How does an antibody hold a surface where greasy side chains lie among charges of both signs? Covering the hydrocarbon is rewarding, but every polar group stripped of water needs a new partner. That was the problem posed by this site on SSC5D, a soluble scavenger receptor cysteine-rich domain-containing protein from Clupeocephala.

The target sequence was: GKEWCLFWTRIWTLNIRLVNGISTCSGRVEVFRDGQWGTVFDDGWDLTDAAVVCREMGCGDAIEAIGGAYFGQGAGQIFMGSVNCLGNETILSACESRRKGMYDHSKDAGVICDRK

The starting antibody Fv was: VH: EVQLQQSGPELVQPGASVKISCKTSGYPFDLLRIHWVKQSHGKSLEWIGGIQIYKDEISYKQSFKDKATLTVDKSSSTAYMELNSLTSEDSAVYYCATGNLAYWGQGTLVTVSA VL: DILLTQSPAILSVSPGERVSFSCRASQSVRNNLHWFQQRINGSPRLLIEYANSLKSGIPSRFSGSGSGTDFTLTINSVESEDIADYYCQQGYSYPLTFGSGTKLEIK

The predicted pose of the binder on its target:
Amino acid sequence: GKEWCLFWTRIWTLNIRLVNGISTCSGRVEVFRDGQWGTVFDDGWDLTDAAVVCREMGCGDAIEAIGGAYFGQGAGQIFMGSVNCLGNETILSACESRRKGMYDHSKDAGVICDRK
Amino acid sequence: EVQLQQSGPELVQPGASVKISCKTSGYPFDLLRIHWVKQSHGKSLEWIGGIQIYKDEISYKQSFKDKATLTVDKSSSTAYMELNSLTSEDSAVYYCATGNLAYWGQGTLVTVSA
Amino acid sequence: DILLTQSPAILSVSPGERVSFSCRASQSVRNNLHWFQQRINGSPRLLIEYANSLKSGIPSRFSGSGSGTDFTLTINSVESEDIADYYCQQGYSYPLTFGSGTKLEIK
Repeated sequence: GKEWCLFWTRIWTLNIRLVNGISTCSGRVEVFRDGQWGTVFDDGWDLTDAAVVCREMGCGDAIEAIGGAYFGQGAGQIFMGSVNCLGNETILSACESRRKGMYDHSKDAGVICDRK
Repeated sequence: EVQLQQSGPELVQPGASVKISCKTSGYPFDLLRIHWVKQSHGKSLEWIGGIQIYKDEISYKQSFKDKATLTVDKSSSTAYMELNSLTSEDSAVYYCATGNLAYWGQGTLVTVSA
Repeated sequence: DILLTQSPAILSVSPGERVSFSCRASQSVRNNLHWFQQRINGSPRLLIEYANSLKSGIPSRFSGSGSGTDFTLTINSVESEDIADYYCQQGYSYPLTFGSGTKLEIK
């Protein structure tokens, strides 16, 4: 019923977050994997990918995909690179990607979503 | 939310130039990608080009490379498109758009008189 | 350039009918195909992005389907306010391109 749907959605935790943005719906994209937060590399990072992130965050439409660590460098592992979303995925982790073996955060990816 | 306000209609003579403005608000201008689109009367939409502002990265459709010039003024959060050497074939409504074409200006009618 | 072919050029239907708009790309655009509505004297309005993702604020009677080269926009039950031109647009590669449009008329 309605009560159970609300309870279920409240306990479901997101495996992504937006950090150091101008609002809660913008910032560096970080992903939770292997018990820790890491970042996304900006190679091939585009509006198609940003749309998936904004939708997963409940942040409406994507305005722009941002790279070059515009929202600051993160830390930890770079869990996703060469991200190649189709655009209609419900979560970022469902998009095609490759894990990067590098730790240079000068190319950390971010997004700007329409919802503030 | 992102808003785009375009300059008003233009009536110009053949051979002249026109510069259309697109003032944005609602998000940092530097982070936007602005597209320009032409629509001739009774015809479909035709992409002219676009500019990713923080990268200063400009792309043009080949047929518009010698017709249109895209510029920006960051201090006024305004994008511009200049059309040169106007002919009757340039008479159209011109739009600016951003957010992967989700947000559009109201359009600017350019009429090139005979 | 990726050519988008829309058919038919004109759809004439009665209120309440289900209508479908076709868009075929000259090469695969994967899911990077979008649908716009344009009413007379209006700016284009994005309805569906990435083949089937309904934009916020767009009525649920609109839906999209397809991938690769063949795409369909559907209005489940046409209303008078849906009188407009409808365009598909691909964002897969530059130059961005639009279809020639389908005009929806209410008879």

Every structure and change in binding described here came from a computer model, and none was measured. Antibody residues carry H: or L: for the heavy or light chain, numbered sequentially along each, and target residues have no prefix. Each design was built on and compared with the baseline, the best design up to that point.

The first mutation was H:Tyr54 to Ala, in CDR-H2, where the tyrosine lay against Ile66 and hydrogen-bonded to the Gly67 backbone. It was predicted to be deleterious. No reliable pose emerged, but a methyl group was probably too short to cover Ile66.

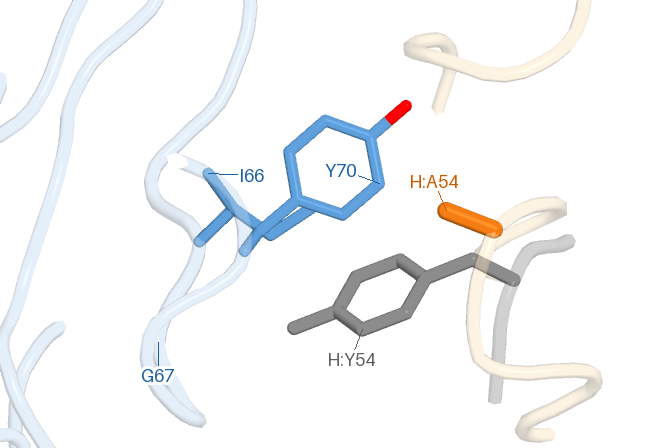
H:Tyr54 to Ala, with the old side chain gray, the new one orange, and target residues Ile66, Gly67 and Tyr70 blue. These views use one predicted model apiece and draw its polar contacts as dashes; the description keeps to bonds found in a majority of the models.

In CDR-L1, L:Arg30 to Ile replaced a hydrogen-bond partner of Asn84. This design was less likely to bind, by the model. Its placement was uncertain, though isoleucine has no side-chain donor with which to keep that bond.

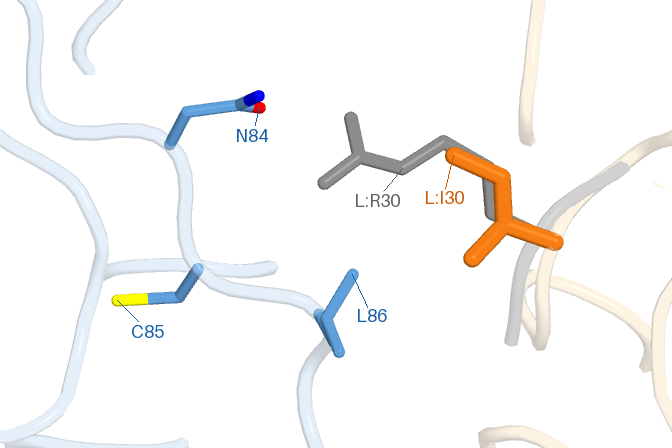
L:Arg30 to Ile, beside Asn84, Cys85 and Leu86.

H:Leu31 to Lys changed a CDR-H1 residue nestled against Ile66, Tyr70 and Ile112. The result was computed to be unfavorable. The model could not settle on a pose, and a charge was plausibly unwelcome on so hydrophobic a patch.

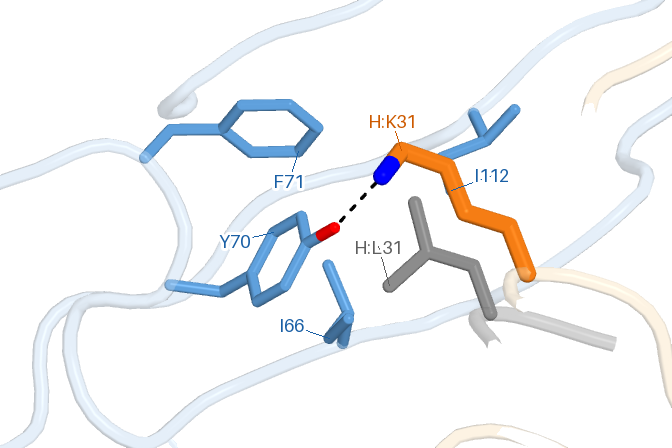
H:Leu31 to Lys, with Ile66, Tyr70, Phe71 and Ile112.

Next came L:Asn31 to Ala, in CDR-L1, where the asparagine touched Leu86 and hydrogen-bonded to Asn88. The mutation was predicted to be beneficial, and it entered the baseline. Alanine kept the Leu86 contact and gave up the bond, while L:Arg30 gained one to the Asn84 backbone. A smaller residue may have let the loop sit better.

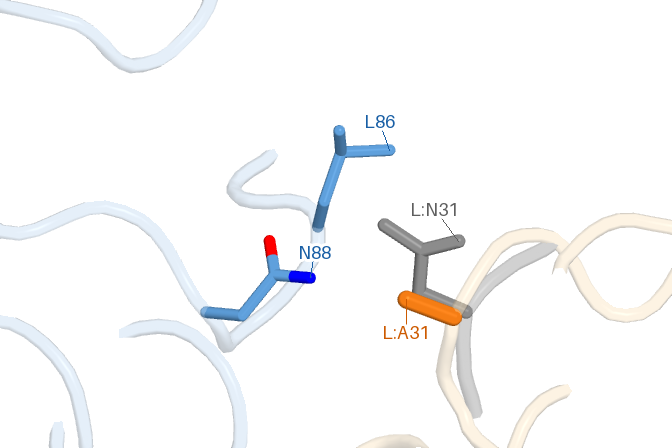
L:Asn31 to Ala, next to Leu86 and Asn88.

H:Tyr27 to Trp enlarged a CDR-H1 ring that contacted Ile22, Ile63 and Ile112 and hydrogen-bonded to the Cys113 backbone. It was expected to hurt. There was no trustworthy structure to inspect, but an indole presumably could not reproduce both the fit and the bond.

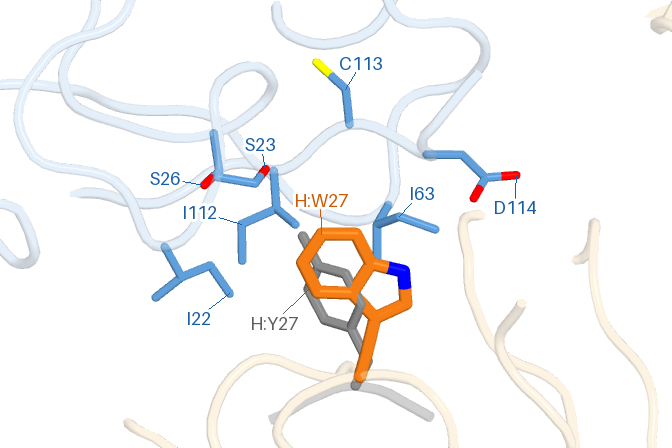
H:Tyr27 to Trp, among Ile22, Ile63, Ile112 and Cys113.

H:Gln52 to Arg altered a CDR-H2 residue resting on Glu64. This was predicted to be highly advantageous and was carried forward. Arginine kept that contact, formed a salt bridge with Glu64 and hydrogen-bonded to the Ala65 backbone. Neighbors shifted too: H:Arg33 reached Leu47, for example, while H:Tyr27 left Ile22 and H:Leu31 left Tyr70. Pairing with the acid was the likeliest source of the gain.

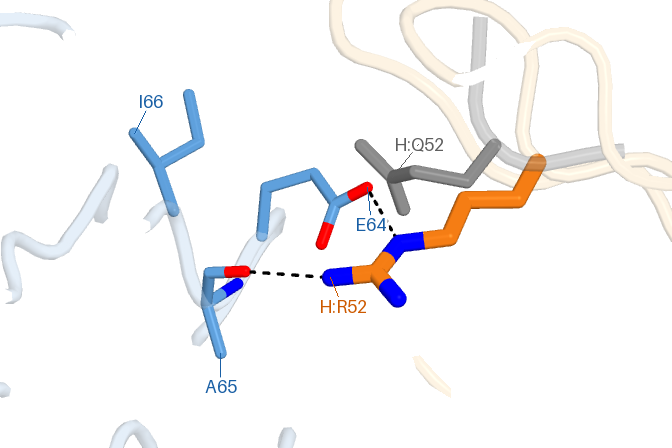
H:Gln52 to Arg, with Glu64, Ala65 and Ile66.

L:Arg30 to Glu reversed the charge of a residue that now touched Leu86 and bonded to both the side chain and backbone of Asn84. By the model, this design was far less likely to bind, and its pose was unresolved. Like isoleucine, glutamate lacks arginine's donors, and its negative charge may have added a penalty.

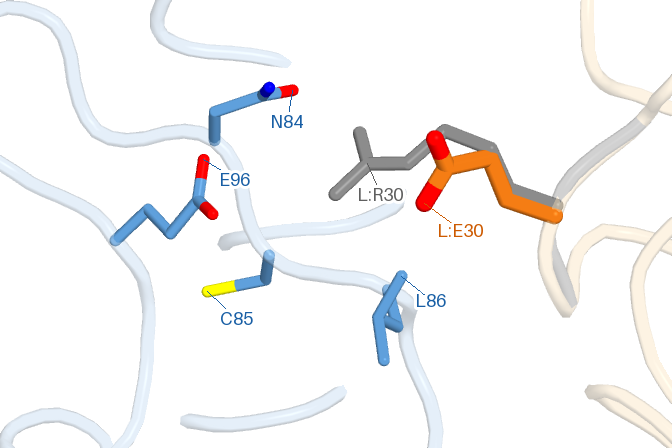
L:Arg30 to Glu, laid onto the earlier design's pose, with Asn84, Cys85, Leu86 and Glu96.

In the framework, L:Glu49 to Trp replaced an acid that formed a salt bridge with Arg55 but sat near the like charge of Asp61. The mutation was computed to be strongly unfavorable. Tryptophan lay against Asp61 and Ala62, the bridge was gone, and H:Tyr27 lost its bond to Cys113. The bulky ring may have disturbed the wider interface as well as removing an ion pair.

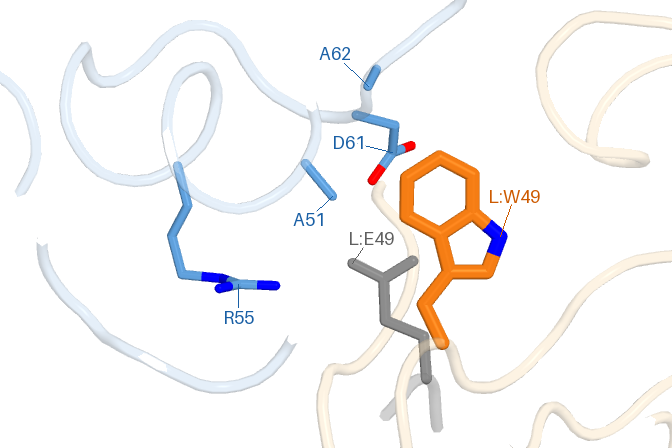
L:Glu49 to Trp, near Ala51, Arg55, Asp61 and Ala62.

L:Ala31 to Asn put the original residue back where alanine touched only Leu86. It was predicted to be damaging. The side-chain bond to Asn88 returned, but the L:Tyr50 backbone lost its own bond to Asn88, and L:Arg30 came away from Leu86. A hydrogen bond could evidently cost more in displaced contacts than it supplied.

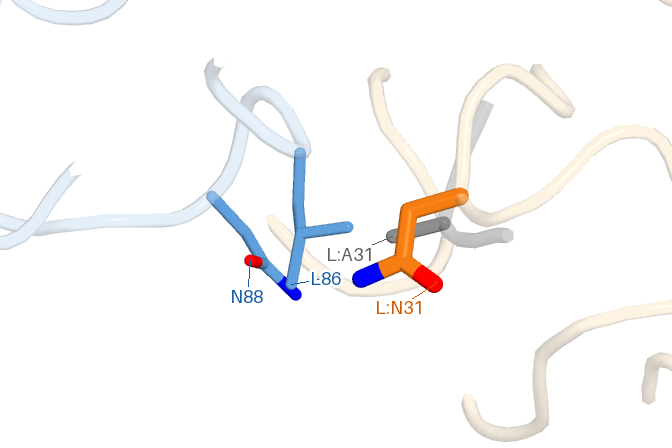
L:Ala31 to Asn, beside Leu86 and Asn88.

In CDR-L2, L:Ser53 to Arg lengthened a residue that only grazed Arg55 and Asn88. This was expected to help, and the design became the baseline. Arginine lay along both residues and hydrogen-bonded to Thr90 and the Asn88 backbone. Those contacts apparently outweighed the repulsion from Arg55.

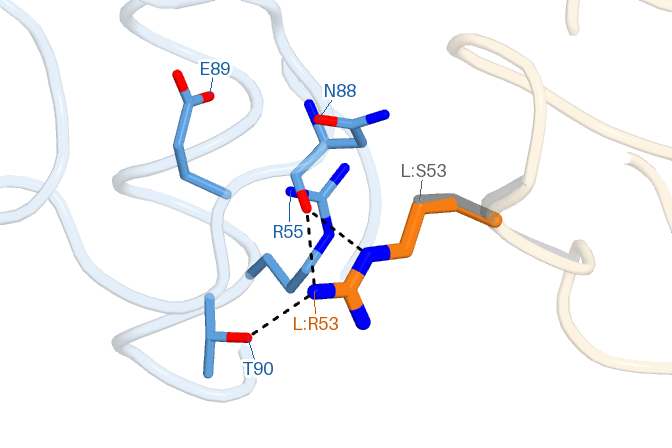
L:Ser53 to Arg, with Arg55, Asn88, Glu89 and Thr90.

H:Arg52 to Glu swapped the partner of Glu64 and the Ala65 backbone for an acid. The effect was predicted to be severely deleterious. Glutamate still touched Glu64, now like charge against like, and H:Arg33 lost its packing against Leu47 and Glu64. The order of arginine, then glutamine, then glutamate suggested that charge governed this position.

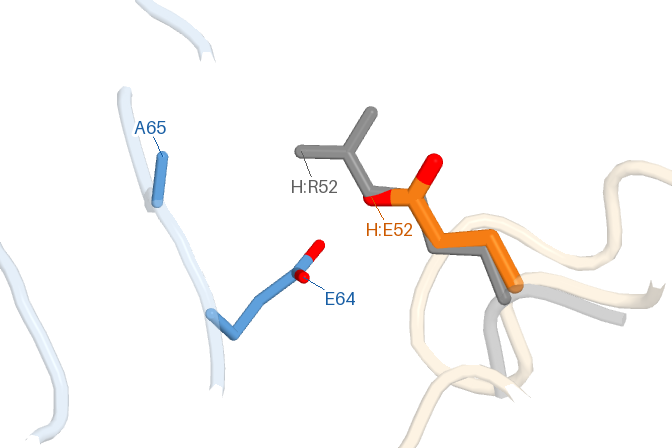
H:Arg52 to Glu, next to Glu64 and Ala65.

L:Ala31 to Arg placed a long side chain at alanine's contact with Leu86. The model computed it to be unfavorable. Arginine touched Leu86 and Asn88, but Asn88 lost its bond to the L:Tyr50 backbone and its contact with L:Asn52. As with asparagine, a larger residue seemed to crowd its neighbors off the target.

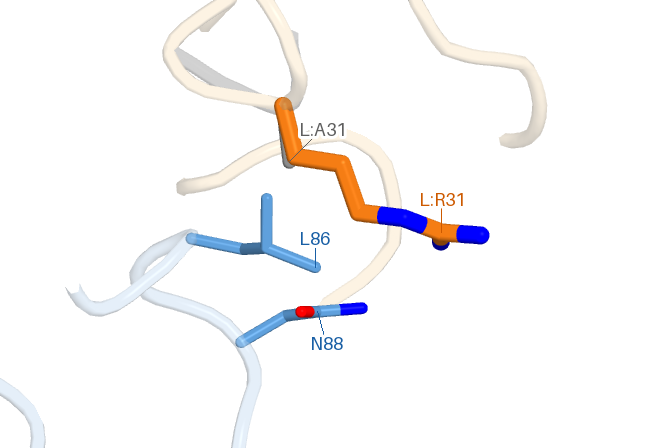
L:Ala31 to Arg, with Leu86 and Asn88.

H:Arg33 to Lys, in CDR-H1, exchanged a residue that leaned on Leu47 and Glu64 and made a salt bridge with the latter. Although it kept the charge, it was predicted to be very damaging. Lysine scarcely reached Glu64, and H:Tyr103 lost a hydrogen bond to Asp61. Arginine's length and flat guanidinium group probably mattered here.

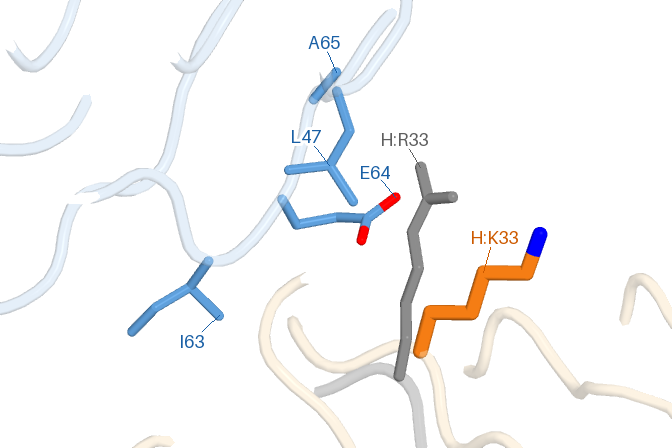
H:Arg33 to Lys, among Leu47, Ile63, Glu64 and Ala65.

In CDR-H3, H:Asn100 to Leu made a neighbor of Leu47 hydrophobic. It was predicted to be neutral, so the baseline kept asparagine. Leucine met the same target residue, while L:Tyr50 gained a hydrogen bond to Thr48 and H:Tyr103 lost one to Asp61, changes that may have cancelled.

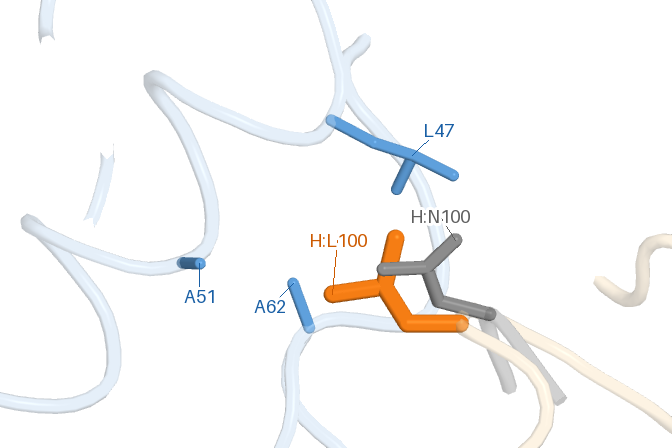
H:Asn100 to Leu, near Leu47, Ala51 and Ala62.

H:Tyr54 to Arg replaced a ring that by now rested on Glu64 and Ile66. The mutation was predicted to be tolerated, with no clear gain, and was not kept. Arginine held on to Ile66 and formed a salt bridge with Glu64, while H:Asn100 lost Leu47. Unlike alanine, it seemed long enough to stand in for the ring.

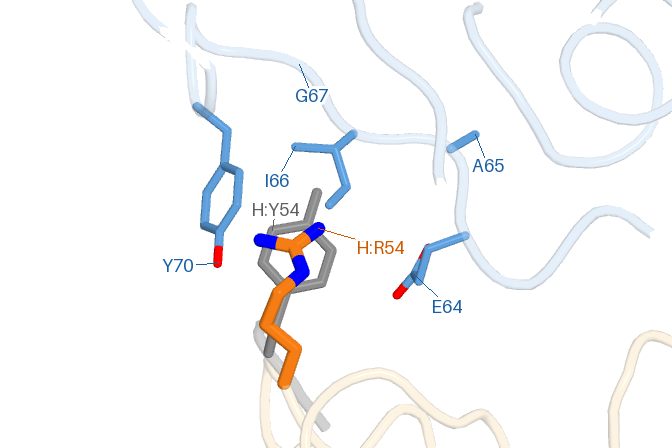
H:Tyr54 to Arg, with Glu64, Ile66, Gly67 and Tyr70.

The best design overall combined L:Asn31 to Ala, H:Gln52 to Arg and L:Ser53 to Arg. By the model, it was far more likely to bind than the starting antibody, and its interface was predicted with confidence.

Its sequence was: VH: EVQLQQSGPELVQPGASVKISCKTSGYPFDLLRIHWVKQSHGKSLEWIGGIRIYKDEISYKQSFKDKATLTVDKSSSTAYMELNSLTSEDSAVYYCATGNLAYWGQGTLVTVSA VL: DILLTQSPAILSVSPGERVSFSCRASQSVRANLHWFQQRINGSPRLLIEYANRLKSGIPSRFSGSGSGTDFTLTINSVESEDIADYYCQQGYSYPLTFGSGTKLEIK

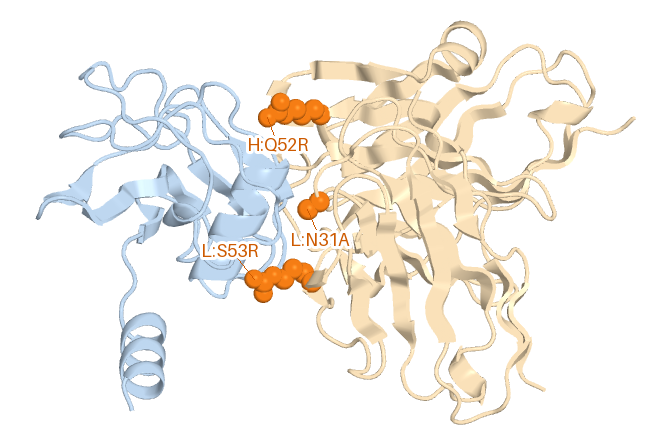
The whole final complex, with the target pale blue, the binder pale orange and the side chains that differ from the start as orange spheres.

So what did this target want? The predictions favored arginines at H:33 and H:52 around Glu64, with H:Tyr27 and H:Leu31 covering the hydrophobic patch at Ile112. At H:54 they favored a side chain long enough to reach Ile66, while H:100 accepted asparagine or leucine. On the light chain, they preferred arginine at L:30 for Asn84, arginine at L:53 for Asn88 and Thr90, glutamate at L:49 opposite Arg55, and a small alanine at L:31.

The mutations to avoid, by the same predictions, were above all acids at H:52 or L:30, lysine at H:33 and tryptophan at L:49. Lysine at H:31, tryptophan at H:27, alanine at H:54, isoleucine at L:30 and larger residues at L:31 were also disfavored.